User: This site on a STAS/SEC14 domain-containing protein from Hymenobacteraceae is mostly helical and mixes greasy side chains with charged and polar ones. How does a 64-residue minibinder cover the former without stranding the latter away from water?

Target: MSQLTTAHATMSWREEDSVLIAKWCGAVFSRELKQIAQALLEKTQEFKLNKWFLHLEEMQDIDFQDENWLSTVWLENFLSLPIYKLALIPSQYLDNQMSIEQLIKVAQVMKPLEVQYFTEEQEALSWLNEKANTDPLAYFTQN

Starting binder: IDEVLRKFIKDFTPEEQVKNFKKLDEFEAKRNAGEMTDEDKAKWAKFVDEVLARAKEVIEARNQ

This is the structural model for those sequences.
Amino acid sequence: MSQLTTAHATMSWREEDSVLIAKWCGAVFSRELKQIAQALLEKTQEFKLNKWFLHLEEMQDIDFQDENWLSTVWLENFLSLPIYKLALIPSQYLDNQMSIEQLIKVAQVMKPLEVQYFTEEQEALSWLNEKANTDPLAYFTQN
Amino acid sequence: IDEVLRKFIKDFTPEEQVKNFKKLDEFEAKRNAGEMTDEDKAKWAKFVDEVLARAKEVIEARNQ
Repeated sequence: MSQLTTAHATMSWREEDSVLIAKWCGAVFSRELKQIAQALLEKTQEFKLNKWFLHLEEMQDIDFQDENWLSTVWLENFLSLPIYKLALIPSQYLDNQMSIEQLIKVAQVMKPLEVQYFTEEQEALSWLNEKANTDPLAYFTQN
Repeated sequence: IDEVLRKFIKDFTPEEQVKNFKKLDEFEAKRNAGEMTDEDKAKWAKFVDEVLARAKEVIEARNQ
């Protein structure tokens, strides 16, 4: 089975596309957040996944201590993973979205990581499954 | 995120460290006092962006 579900989030992965999909469905407390964050790392390593889609629209505010853990301990482990593409549907909660964007910017300082934000899941998945293009003109038109 | 910024700033020049640690301490004091306005949050986001841009330069200079 290619799925894991917690009280307020689901996670699935497709090995054929090398993608992990995580969706938040409500407020996630510290224990559940750490459970989900750890599962992201473990499943990525276990199945050698290269790409993540994070659907964060319903993700509510993260506890200050949990944010600190994510930006220090968890992030170090993330940097060792072979993830090179990250698609997101942003959180609708402005303070939470700002925190998430800052964490992503930190990660981008430390590893090559393509990140893009979308409003719809289908667009995100289509982007994640695009092959790298060696034509320089294609890069200019993709933005 | 504050702890990560402190790690990056430690690799800046000594003059930059003094300047950036002072700004970071000021933001932390406001946040702990519950005094962060929307304008202060925007200034914080700009400060974070500046530190990260400089950190990227420092890291890239090392990798050459």

Expert: It has to match the chemistry patch by patch. All structures and binding effects here are computed, not measured. Initially, the binder's N-terminus and first helix meet target Glu67, Asn68 and Ser71 and the nonpolar patch of Val106, Val109 and Met110. Its third helix runs along the target from Asp95 to Val109.

User: Does A45S improve or worsen binding?

Expert: Neither; it is predicted to be neutral. Binder residue 45, in the third helix, only grazes target Gln102 as either alanine or serine, so the hydroxyl seems to add little. The starting design remains the running best.

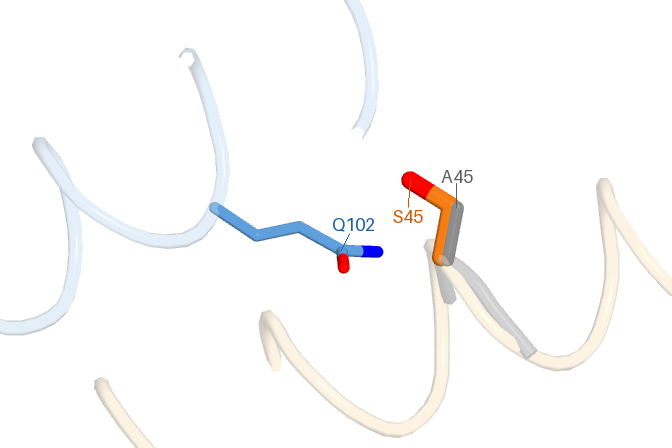
A45S beside target Gln102, with the old side chain gray, the new one orange and the target's residues blue. These views use one predicted model apiece and draw its polar contacts as dashes; a bond that most other predictions lack is treated as absent in the text.

User: Does L52K improve complementarity at the interface?

Expert: No, predicted binding worsens sharply. Binder Leu52, in the third helix, rests against target Lys105, Val106 and Val109. The candidate cannot be placed reliably, but a positive charge beside two valines and another lysine is a plausible cause.

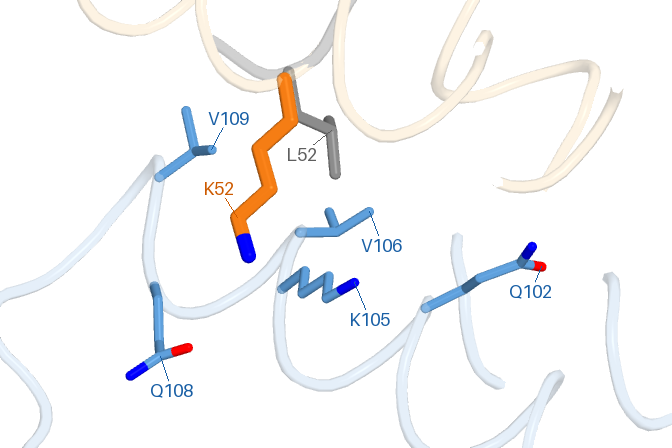
L52K laid onto the earlier pose, near target Lys105, Val106 and Val109.

User: Is the K41N candidate going to bind worse?

Expert: Yes, it is expected to. Binder Lys41, in the third helix, forms a salt bridge with target Asp95, while the shorter, neutral asparagine finds no lasting partner. Binder Ile1 also loses its backbone hydrogen bond to target Glu67.

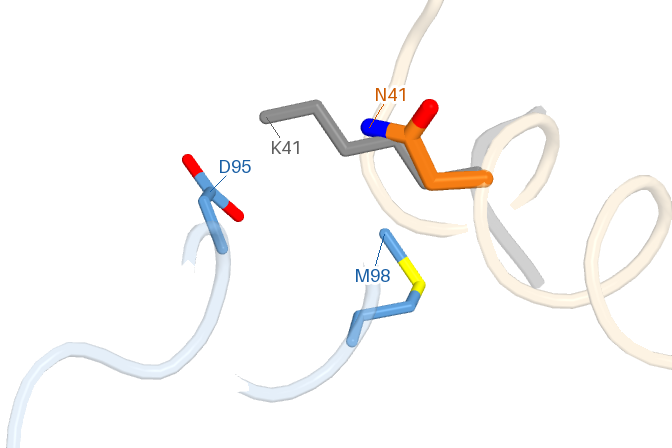
K41N with target Asp95 and Met98.

User: Would K7R bind more weakly than the running best, or more strongly?

Expert: Probably neither; the predictions are roughly equal. Neither lysine nor arginine at this first-helix position engages the target consistently, and the charge is unchanged. The binder keeps Lys7.

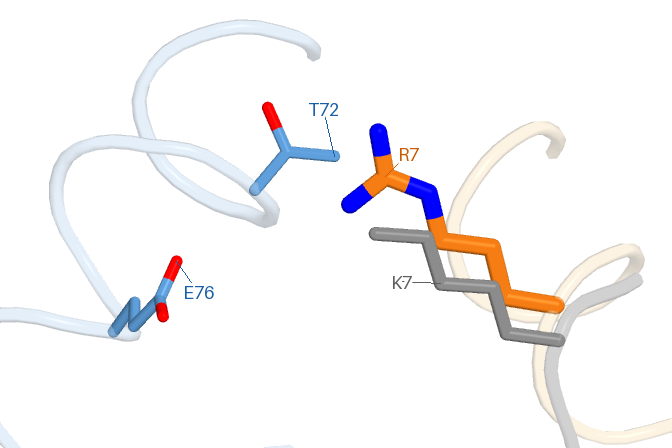
K7R with target Thr72 and Glu76.

User: Is R31M better, worse or the same?

Expert: Worse, by prediction. Binder Arg31, in the second helix, just brushes target Phe64, and methionine holds no contact. So faint a touch hardly explains the loss.

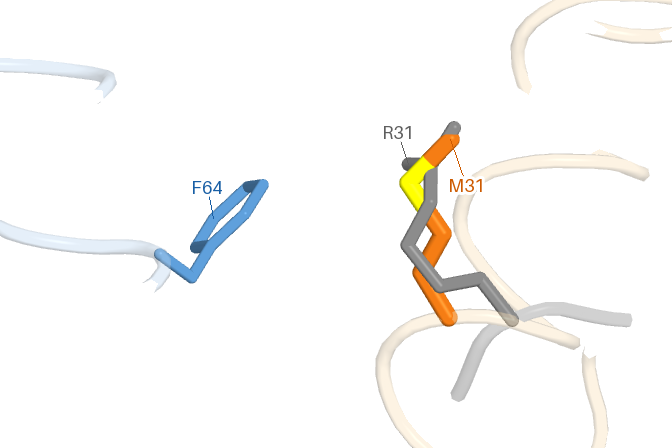
R31M with target Phe64.

User: I'm thinking about D2I. Worth it?

Expert: Probably, yes. A gain in binding is predicted, and this becomes the running best. Binder residue 2, at the start of the first helix, has no stable target contact before or after, so the effect may be indirect. Elsewhere, binder Trp44 gains a hydrogen bond to target Gln102 and binder Glu3 settles against target Asn68, while binder Val4 leaves target Ser71.

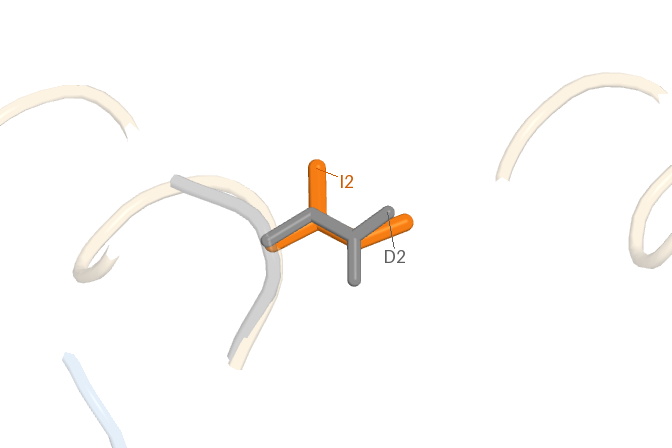
D2I, with no target residue close enough to be drawn.

User: On this new background, does R31M improve or worsen binding?

Expert: It worsens predicted binding again. Binder Arg31 now lies against target Phe64, which methionine only skims. Arginine's flat, cationic end suits an aromatic ring, which may matter here. Binder Glu3 also loses its packing with target Asn68, though binder Val4 regains target Ser71.

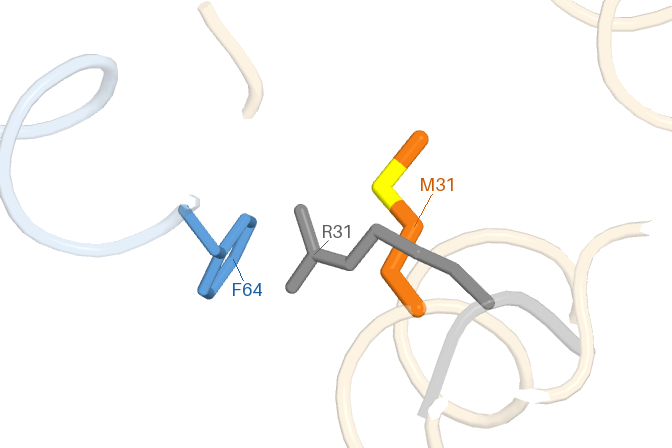
R31M beside target Phe64.

User: Does R31E improve complementarity?

Expert: No, modelled binding worsens. Glutamate still lies against target Phe64, so contact alone seems insufficient, and the reversed charge may be unwelcome. Packing is also lost between binder Glu3 and target Asn68, and between binder Phe8 and target Val106.

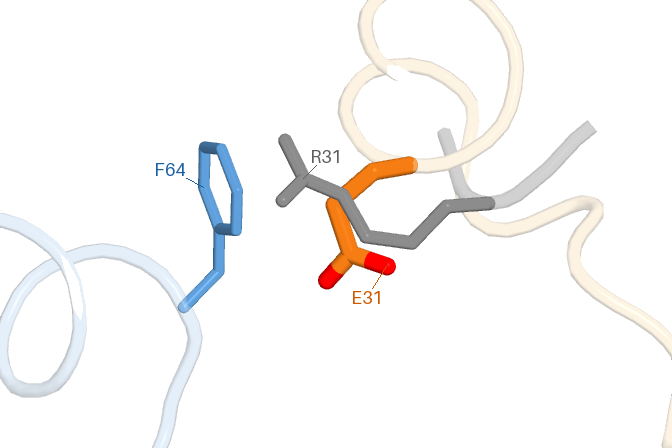
R31E with target Phe64.

User: Is E3D+D49G+L52F going to bind worse?

Expert: Yes, far worse in the prediction. In the running best, binder Glu3 meets target Asn68, binder Asp49 pairs with target Lys105, and binder Leu52 fits against target Lys105, Val106 and Val109. The candidate has no dependable bound arrangement. Glycine removes a charge partner and can loosen a helix, and phenylalanine may crowd the patch, but no single substitution can be blamed.

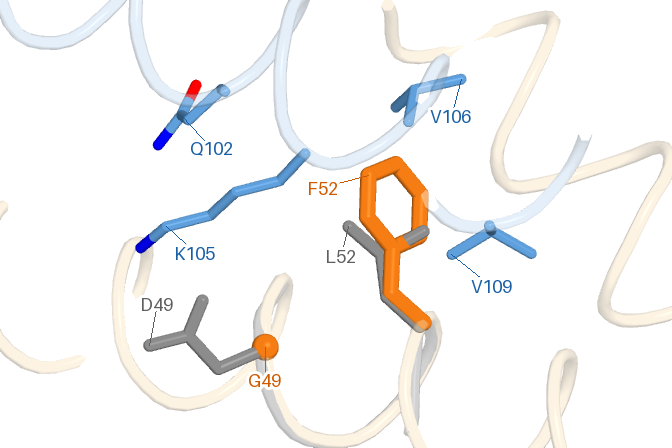
D49G+L52F laid onto the earlier pose, near target Lys105, Val106 and Val109.

User: Would E3D+N32Q+A45S be weaker or stronger than the running best?

Expert: Stronger, the prediction says, and all three substitutions carry forward. Binder Asp3 makes a backbone hydrogen bond with target Asn68, where glutamate simply packed. In the second helix, the longer Gln32 reaches target Phe64, which asparagine did not, and binder Ile2 joins it there. Binder Ser45 still only grazes target Gln102. A45S alone looked neutral earlier, but the credit here belongs to the combination.

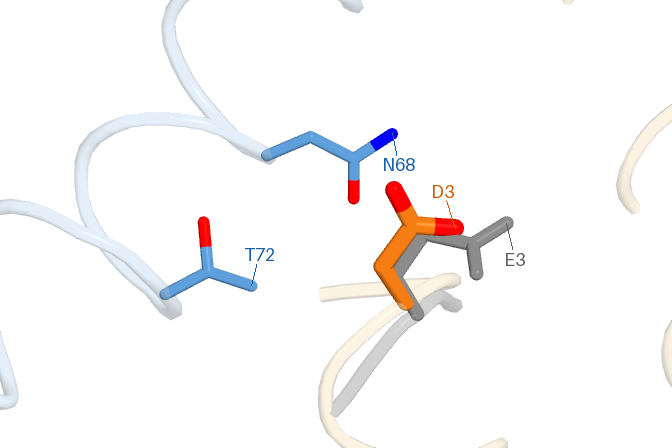
E3D with target Asn68 and Thr72.

User: Is R31Q better, worse or the same?

Expert: Worse, as computed. Binder Arg31 now both contacts target Phe64 and forms a salt bridge with target Glu67. Glutamine keeps only the ring contact. Methionine, glutamate and glutamine all lack the positive charge, which suggests that it matters here.

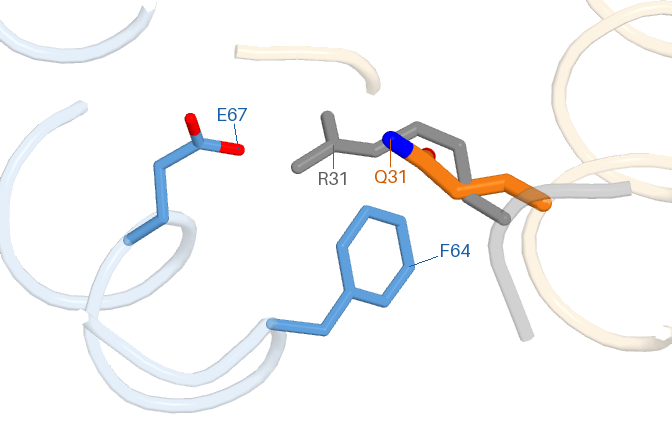
R31Q with target Phe64 and Glu67.

User: How about I2V+F8L+E28D? Worth it?

Expert: Probably not; binding is predicted to fall. Binder Phe8, in the first helix, spans target Val106, Val109 and Met110, whereas leucine reaches only Met110. Binder Val2 loses isoleucine's contact with target Phe64, and Asp28, in the second helix, loses glutamate's light touch on that ring. Each side chain shrinks, and any of them could contribute.

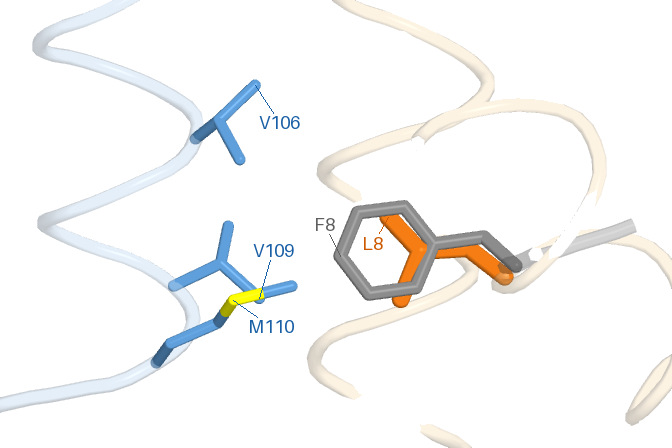
F8L with target Val106, Val109 and Met110.

User: Can you tell me whether F8Y improves or worsens binding?

Expert: It greatly worsens predicted binding. Tyrosine only skims target Val106, Val109 and Met110, where binder Phe8 sits snugly. The added hydroxyl probably finds neither room nor a polar partner on this patch.

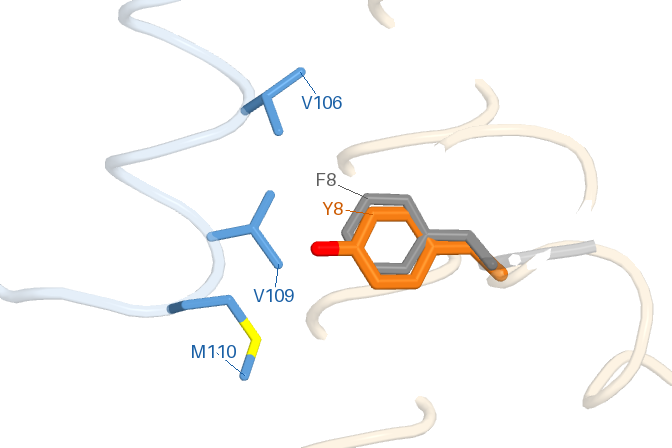
F8Y with target Val106, Val109 and Met110.

User: Does I1L improve complementarity?

Expert: No, expected binding is about unchanged. At the binder's N-terminus, both isomers lie against target Glu67 and Gln102 and make a backbone hydrogen bond to Ser71. Leucine gives up packing with target Ser71 but adds a backbone hydrogen bond to Asn68, apparently an even trade. Ile1 stays.

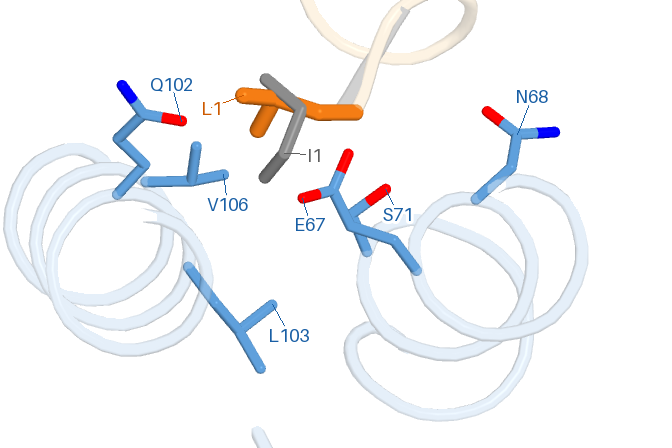
I1L with target Glu67, Asn68, Ser71 and Gln102.

User: Is I1V+F8I+K41R going to bind worse?

Expert: Yes, a large drop is predicted. Binder Val1 keeps target Ser71 but loses Glu67 and Gln102, and binder Ile8 retains only Met110 of the target's nonpolar patch. Binder Arg41 preserves the salt bridge to target Asp95 and adds contact with Met98. The lost packing is a likely cause, though the substitutions are not separated.

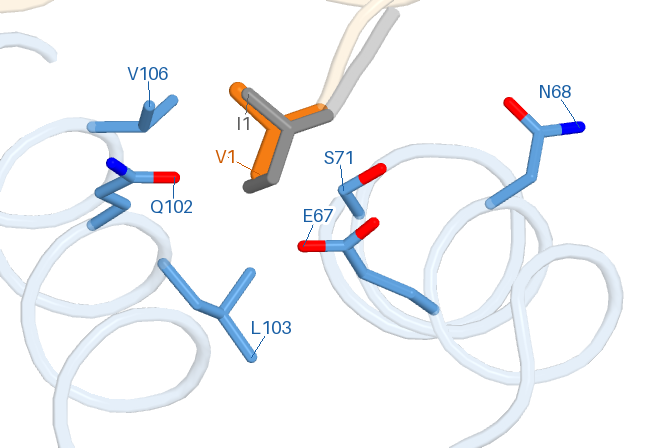
I1V with target Glu67, Ser71 and Gln102.

User: Would V4A bind more weakly or more strongly?

Expert: More strongly, according to the prediction, so it becomes the running best. Binder Val4, in the first helix, contacts target Val106, while alanine meets both Val106 and Ser71. A smaller side chain may let the helix sit closer, and alanine also favors helical structure.

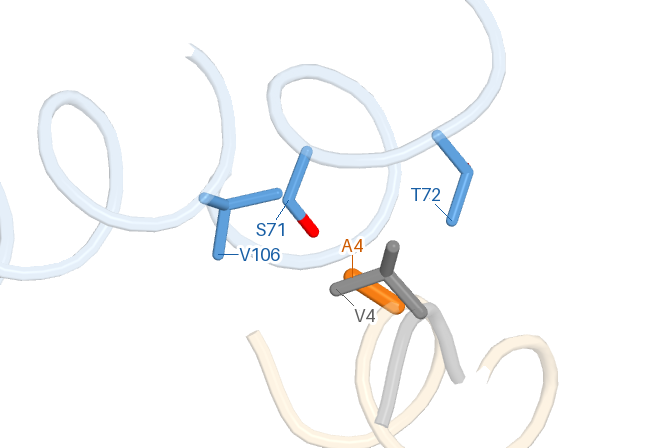
V4A with target Ser71, Thr72 and Val106.

User: Is I1L+D3E+R54T better, worse or the same?

Expert: Worse, as modelled. Binder Leu1 loses isoleucine's contact with target Leu103 but gains a backbone-to-backbone hydrogen bond with Glu67. Binder Glu3 keeps aspartate's contacts with target Asn68, and residue 54, in the third helix, has no regular partner either way. Binder Lys41 adds contact with target Met98. These mixed changes do not clearly explain the decline.

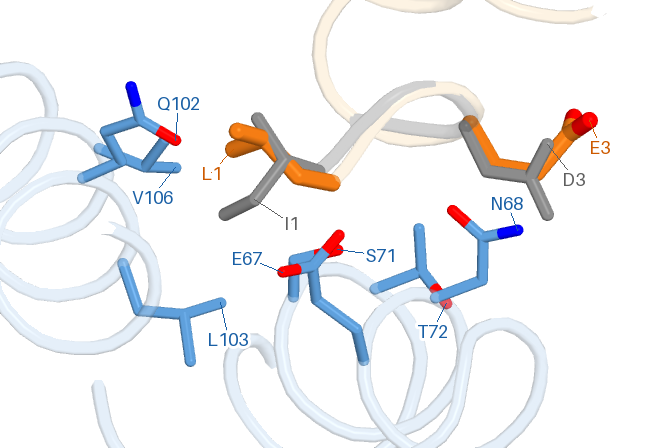
I1L+D3E with target Glu67, Asn68, Ser71 and Leu103.

User: I'm considering F8E. Worth it?

Expert: Probably not; weaker binding is predicted. Glutamate keeps target Met110 but loses Val106 and Val109, although binder Ile59 picks up contact with Met110. Like the other replacements for binder Phe8, it seems unable to cover the patch as a plain aromatic ring does.

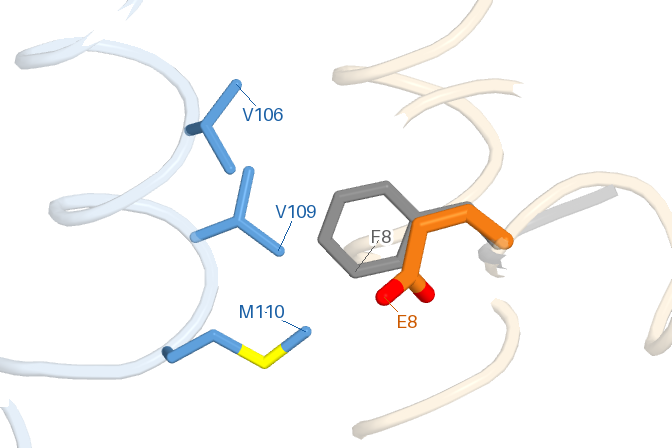
F8E with target Val106, Val109 and Met110.

User: Which design comes out best overall?

Expert: The one carrying D2I+E3D+V4A+N32Q+A45S, which is predicted to bind far better than the start and has a confidently modelled interface.

Final binder: IIDALRKFIKDFTPEEQVKNFKKLDEFEAKRQAGEMTDEDKAKWSKFVDEVLARAKEVIEARNQ

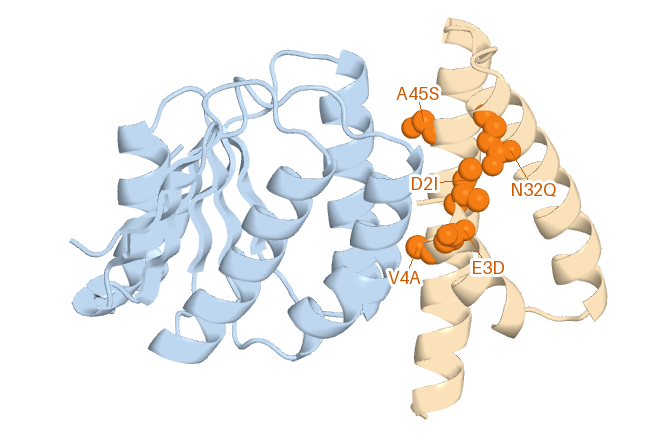
The final complex, with the target pale blue, the binder pale orange and side chains that differ from the start as orange spheres.

User: So what does this target want from a binder?

Expert: The predictions favor closely fitted nonpolar side chains over target Val106, Val109 and Met110: phenylalanine at binder position 8, leucine at 52 and a small alanine at 4. Isoleucine or leucine suits position 1, where the binder's opening residues make backbone hydrogen bonds with target Asn68 and Ser71. Around target Phe64, they favor binder Ile2 and Arg31, the latter also pairing with target Glu67. Binder Gln32 and Asp3 are supported only as part of a combination.

Along the third helix, the favored design pairs binder Lys41 with target Asp95 and binder Asp49 with target Lys105, while binder Trp44 and Val48 meet target Gln102. The predictions argue against adding charge at binder positions 8 or 52, giving Phe8 a hydroxyl or trading away its ring, and removing the positive charge at 31 or 41.